# Shaping a minibinder against a HIT domain-containing protein

We start with a helical minibinder of 85 residues, seated mostly against loops of a HIT domain-containing protein.

Target: MSAPSSCLSCGQNAENPNRRPENWIASDDNWRVSHAIGAAVAGWLVLVPRRHVVTIADLTDDEAAALGTWQIRLSRALHAVTGCAKTYVAQFAELAGFEHVHFHVVPRADGLPHHFQGPRVFRLLGKPDQPAVTPAEVTRVSAALRSYLGGSDTSAAPSL

Starting design: GELSPEEIMEEFRKFRKEQRKILEYLLKVAKEMGDEQAVKVFKATIKYFDKEMSKLEKSGDIKKIRALLEEARKKGYDWWIMFQI

Co-folded model of the target and the binder:
């Protein structure tokens, strides 16, 4: 089956981080964190390997080690910044042009109606009747997350 | 009862329109954000989706179309495309 030649994640990885700071909330040598396009939830994050990889089975050991740490760091950041009661983590990546591995990391607000909970949370992504958070809100939450993650970077010298 | 082939094709055309609306919305949001790379990718994705769905529709493969619609009903008709992204 022929697929489009473009890969969203590769294109985002190649962009100047300052051009779209919501696509570069945080990063290391292996991973990049962006805000999802079209989410009705502020702080719906996408965790993406810098390398073009189309199955998690092909992640390197270094990528796999960093993945575990990133999931926890992002969950903590989302709890602190959004006040969510839980975070959801999911990976699918099946459509041509979107096969590049990416993990959804989604803050589940306290009181989220049941028909949006669990896998149904994807009803809040890309749906016209659940309008995406505004660009201004994306900018505000992304900046708050960037500040938190920079202040909690494990590579920084611990306070003694 | 089970839907006739004609009813299956009509349901498939409705399904196509609903999934396409999601892709169009993602394109609209990408434009509003000024994300030129995402705009390029979503335009290509819409074109690819239309081509593939048209090929399936023209094939008349009722068995394959019925299986796709059954999957969509089980997973959530209005969010099926999101499992692809």
């Amino acid at each position: 089956m022929s697929a489009p030649s473009s890969c969203l994640s590769c294109g985002q990885n190649a962009e100047n981080p300052n051009r779209r700071p919501e696509n570069w909330i945080a990063s290391d040598d292996n991973w990049r964190v962006s805000h999802a396009i079209g989410a009705a939830v502020a702080g719906w994050l996408v965790l993406v390997p810098r390398r073009h990889v189309v199955t998690i089975a092909d992640l390197t050991d270094d990528e796999a080690a960093a993945l575990g740490t990133w999931q926890i760091r992002l969950s903590r950041a989302l709890h602190a910044v959004t006040g969510c009661a839980k975070t959801y983590v999911a990976q699918f990546a099946e459509l041509a042009g979107f096969e590049h591995v990416h993990f959804h990391v989604v803050p589940r607000a306290d009181g989220l109606p049941h028909h949006f909970q669990g896998p149904r949370v994807f009803r809040l992504l890309g749906k016209p009747d659940q309008p995406a958070v505004t660009p201004a809100e994306v900018t505000r939450v992304s900046a708050a997350l960037r500040s938190y993650l920079g202040g909690s970077d494990t590579s920084a010298a611990p306070s003694l | 009862g089970e839907l006739s082939p004609e009813e299956i094709m009509e349901e498939f055309r409705k399904f196509r329109k609903e999934q396409r609306k999601i892709l169009e919305y993602l394109l609209k949001v990408a434009k509003e954000m000024g994300d030129e790379q995402a705009v390029k990718v979503f335009k290509a994705t819409i074109k690819y989706f239309d081509k593939e769905m048209s090929k399936l529709e023209k094939s008349g493969d009722i068995k394959k179309i019925r299986a796709l619609l059954e999957e969509a009903r089980k997973k959530g008709y209005d969010w099926w495309i999101m499992f692809q992204i």

The binder's first helix lies along target Gly126 to Pro128, its second covers target Phe98, and its tail pairs with the backbone of target Glu94 and Leu95. All structures and binding outcomes here are computed, not measured. Each trial changes the best binder so far, called the reference.

## Trial 1: I22L+G34E

Binder Ile22 rests on target Gly126 and Lys127, and binder Gly34 hydrogen-bonds through its backbone to target Arg20. Briefly, what should I22L+G34E do to binding?

Prediction: It is expected to diminish binding.

Leu22 shifts to target Lys127 and Pro128, while Glu34 keeps the hydrogen bond. The loop may miss glycine's flexibility, but either change could be responsible.

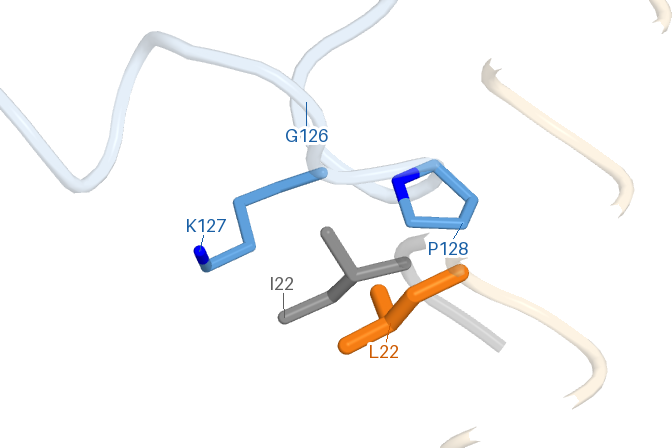
I22L beside target Gly126, Lys127 and Pro128, with the old side chain gray, the new orange and the target's residues blue. These views use one predicted model apiece and draw its polar contacts as dashes; only those that persist from model to model count as bonds in the text.

## Trial 2: Y25K+D78F

Binder Tyr25 spans target Gly126 to Pro128 and hydrogen-bonds to target Ala132; binder Asp78 forms a salt bridge with target Lys127. Might Y25K+D78F bind more poorly?

Prediction: Yes, far poorer binding is expected.

Lys25 only grazes target Pro128, Phe78 finds no lasting partner, and the binder shifts. Losing ring packing and polar anchors together probably explains it.

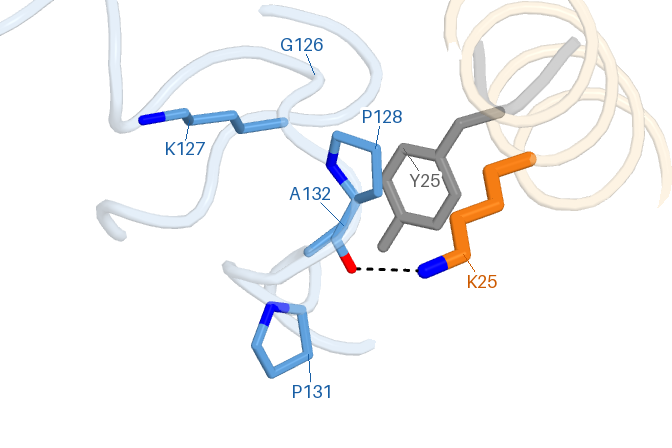
Y25K near target Gly126, Lys127, Pro128 and Ala132.

## Trial 3: E36H

Binder Glu36, in the second helix, just reaches target Arg19. How does E36H compare with the reference in affinity?

Prediction: It matches the reference closely.

Histidine makes equally faint contact, suggesting a peripheral position.

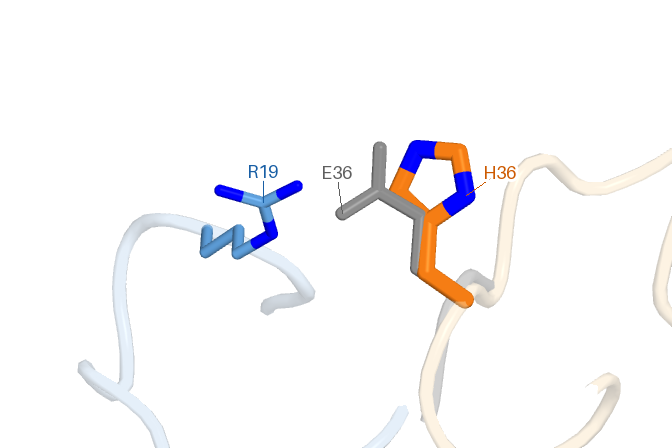
E36H beside target Arg19.

## Trial 4: A38E

Binder Ala38, in the second helix, brushes target Leu8 and Ile37. How would you describe the impact of A38E on binding?

Prediction: Strongly negative, most likely.

The binder can no longer be placed reliably. Plausibly, a larger, charged side chain cannot fit beside these hydrophobic residues.

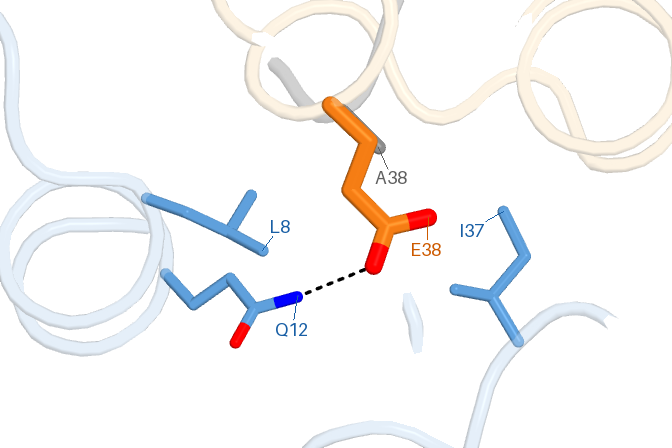
A38E near target Leu8, Gln12 and Ile37.

## Trial 5: F83L+I85M

Binder Phe83 meets target Phe92; binder Ile85 touches target Leu95 and Phe98, its backbone bonding to target His102. Does F83L+I85M favor binding or disfavor it?

Prediction: It favors binding, and becomes the reference.

Leu83 additionally reaches target Phe122, and Met85 adds a backbone hydrogen bond to target His104. More pliable side chains may seat the tail better, though neither change is tested alone.

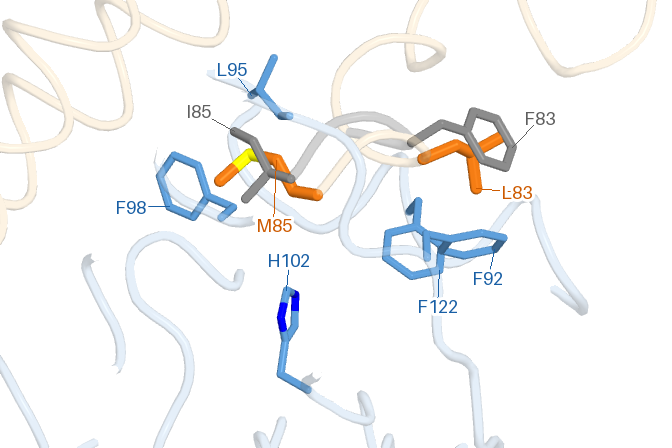
F83L+I85M among target Phe92, Leu95, Phe98, His102 and Phe122.

## Trial 6: D35E

Binder loop residue Asp35 pairs with target Arg20, near the like-charged target Glu15. What effect on binding do you expect from D35E?

Prediction: Essentially none.

Glu35 hydrogen-bonds to target Gln12 and Asn23, but both attraction and repulsion persist, perhaps preserving the balance. Asp35 stays.

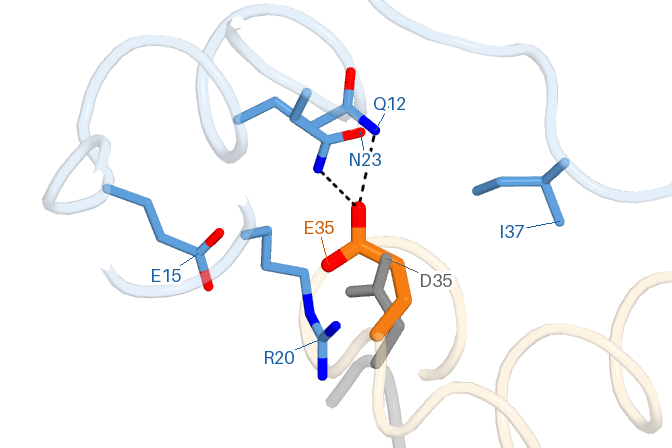
D35E among target Gln12, Glu15, Arg20 and Asn23.

## Trial 7: M82P

Binder Met82, in the last helix, lies against target Phe122 and Leu125. Might M82P weaken binding?

Prediction: No; it should bind better, and is carried forward.

Pro82 keeps both partners, while binder Gln84 gains packing against target Glu94, and binder Met85 against target Leu125. Proline restricts the backbone and may hold the tail in its bound shape.

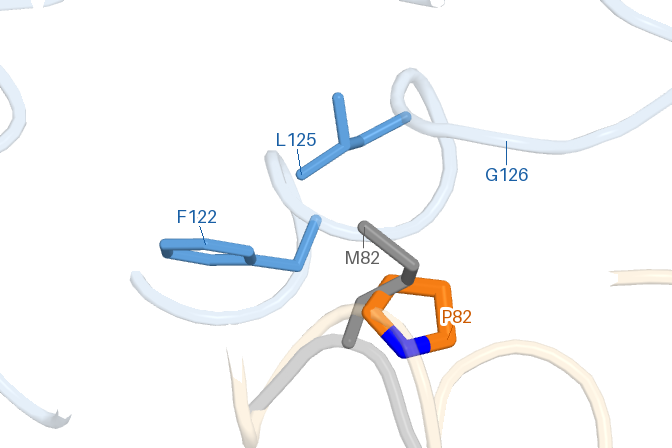
M82P beside target Phe122 and Leu125.

## Trial 8: L26M+F42V

Binder Leu26 touches target Gly126, and binder Phe42 touches target Phe98. How does the affinity of L26M+F42V compare?

Prediction: It is close to that of the reference, which stays.

Met26 adds target Ile37, while the smaller Val42 nearly loses target Phe98. Gain and loss may cancel.

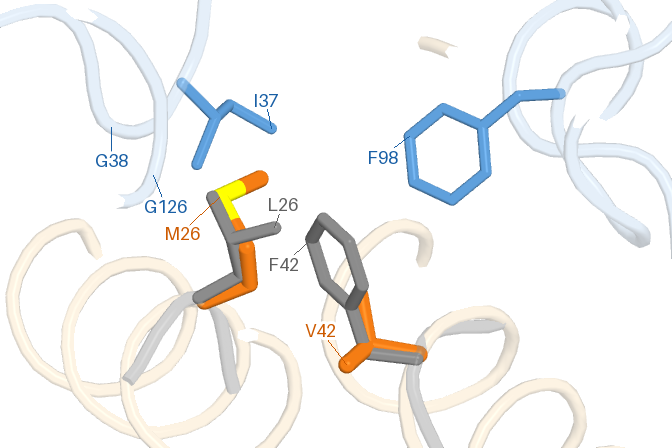
L26M+F42V near target Ile37, Phe98 and Gly126.

## Trial 9: Y48V

Binder Tyr48 now leans on target Ala96. What impact would Y48V have on binding?

Prediction: Negligible, most likely.

Valine maintains that contact, so the aromatic ring seems dispensable. The reference keeps Tyr48.

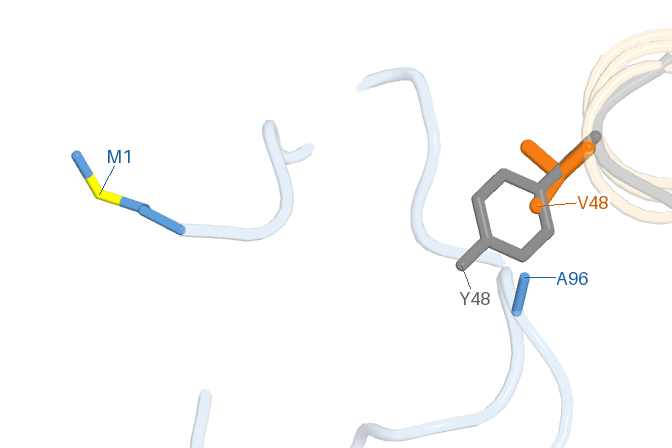
Y48V with target Met1 and Ala96.

## Trial 10: L26P

Binder Leu26 meets target Gly126 from within the first helix. Does L26P favor binding or disfavor it?

Prediction: It disfavors binding.

The contact survives, but binder Ile22 and Met33 lose some packing. Proline lacks the amide hydrogen that helical bonding needs and may distort this stretch.

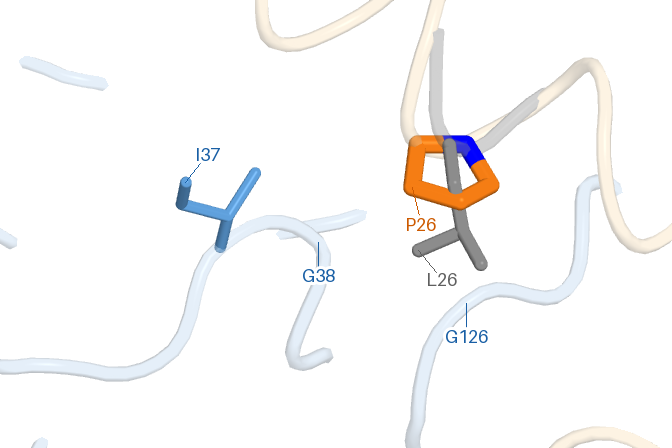
L26P near target Ile37, Gly38 and Gly126.

## Trial 11: K40R

Binder Lys40 skims target Ser5. In short, what should K40R do to binding?

Prediction: It is expected to have little effect.

Arg40 hydrogen-bonds to that serine's backbone, but competition from water may leave little net gain. Lys40 stays.

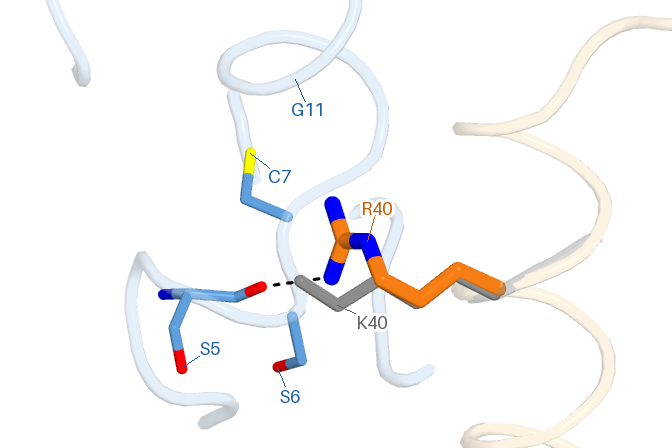
K40R near target Ser5, Ser6 and Cys7.

## Trial 12: W79I

Binder loop residue Trp79 covers target Pro119, Arg120, Phe122 and Arg123. Might W79I bind more poorly?

Prediction: No; better binding is expected, making this the reference.

Ile79 retains only target Phe122 and Arg123, so contacts alone do not explain the gain. Perhaps a compact side chain fits with less strain.

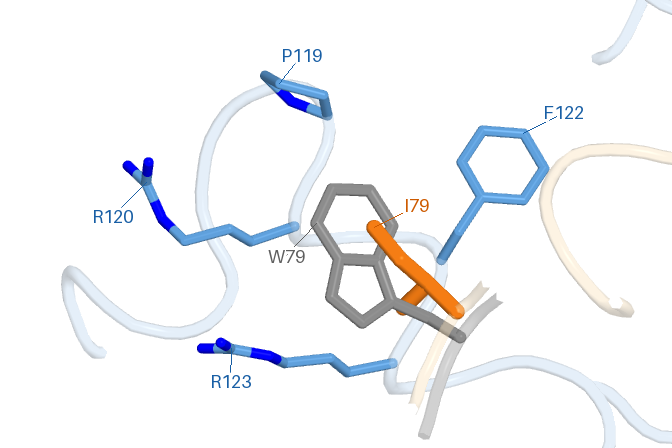
W79I beside target Pro119, Arg120, Phe122 and Arg123.

## Trial 13: L23S

Binder Leu23 has only glancing contact with target Leu95. Where does L23S stand in affinity?

Prediction: It falls short of the reference.

Ser23 makes no persistent target contact. With so little interface lost, the cause may be internal: small, polar serine supports a helix and its packing less well than leucine.

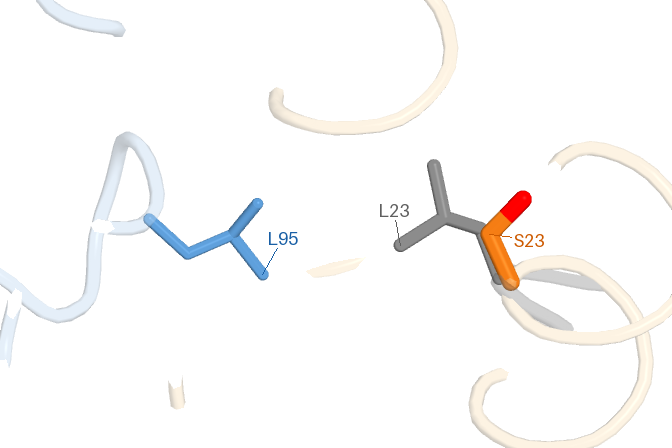
L23S near target Leu95.

## Trial 14: P82L+M85I

Binder Pro82 contacts target Phe122 and Leu125. Binder Met85 touches target Leu95, Phe98 and Leu125, its backbone bonding to target His102 and His104. How would you judge the impact of P82L+M85I on binding?

Prediction: Negative, most likely.

Leu82 adds target Lys127, but Ile85 loses target Leu125 and His102. Giving up proline's rigidity may also matter; the two effects cannot be separated here.

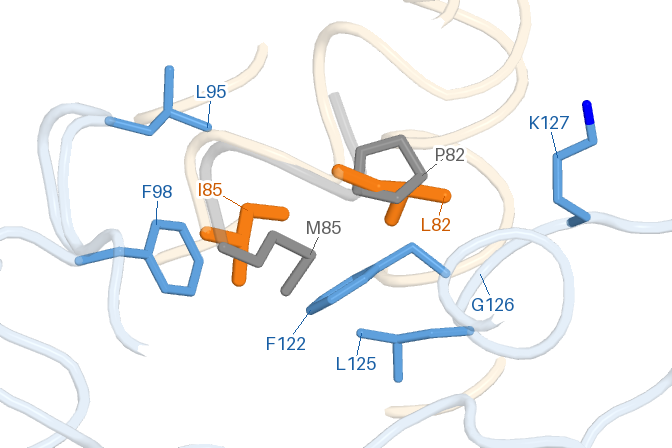
P82L+M85I among target Leu95, Phe98, Phe122, Leu125 and Lys127.

## Trial 15: E36Q+D78E

Binder Glu36 and Asp78 now form salt bridges with target Arg19 and Arg123 respectively, and Asp78 has a backbone hydrogen bond to target Lys127. Does E36Q+D78E favor binding or disfavor it?

Prediction: Neither, it seems.

Of these, only the bridge to target Arg123 survives, suggesting that the others contribute little. The reference stands.

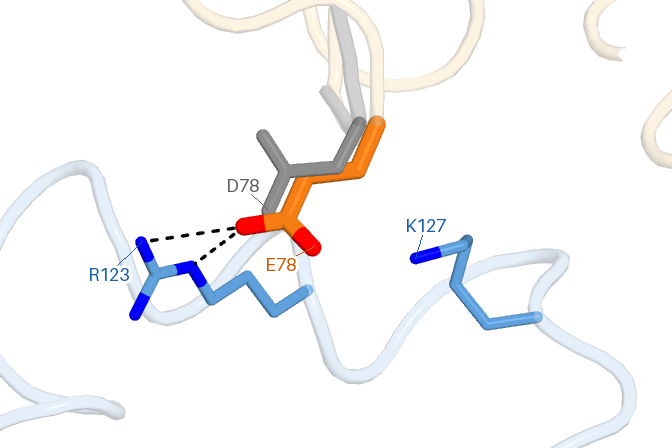
D78E beside target Arg123 and Lys127.

## Trial 16: I22P

Binder Ile22 still rests on target Gly126 and Lys127. What is the expected effect of I22P on binding?

Prediction: No appreciable effect.

Pro22 hardly reaches target Gly126, so isoleucine's packing appears dispensable. The contacts do not explain why this helix tolerates proline here but not at position 26.

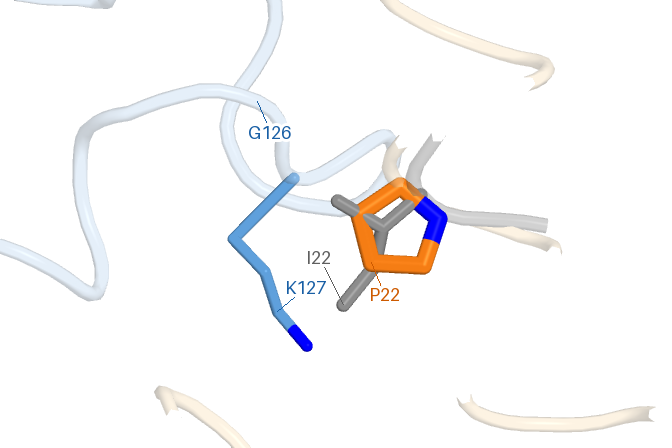
I22P beside target Gly126 and Lys127.

## What this target wants

The best design, from trial 12, carries W79I+M82P+F83L+I85M. It has a confidently modelled interface and is predicted to bind far better than the start.

Final design: GELSPEEIMEEFRKFRKEQRKILEYLLKVAKEMGDEQAVKVFKATIKYFDKEMSKLEKSGDIKKIRALLEEARKKGYDIWIPLQM

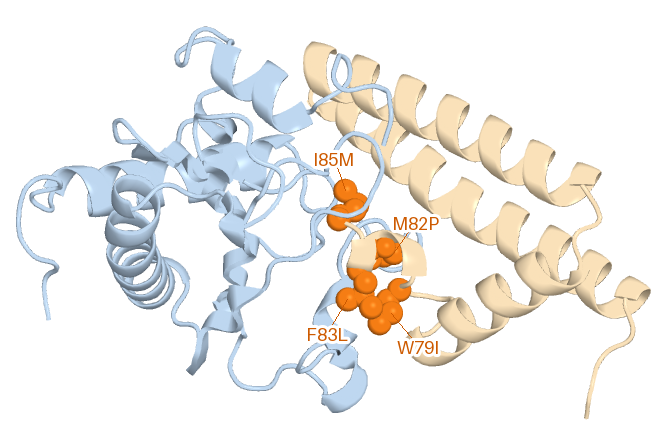
The final complex, with the target pale blue, the binder pale orange and the changed side chains as orange spheres.

The predictions favor a nonpolar binder tail against target Phe92, Leu95, Phe98, Phe122 and Leu125: compact isoleucine at 79, rigid proline at 82, and leucine at 83 together with methionine at 85. Backbone hydrogen bonds from binder Gln84 and Met85 appear to secure it.

Elsewhere on the binder, they favor keeping small Ala38, hydrophobic Leu23, a helix-friendly nonpolar residue at 26, and aromatic Tyr25 together with an acid at 78. Positions 22, 35, 36, 40 and 48 tolerate the single changes tried without gaining from them. The predictions argue against glutamate at 38, serine at 23 and proline at 26, and against the pairs I22L+G34E, Y25K+D78F and P82L+M85I.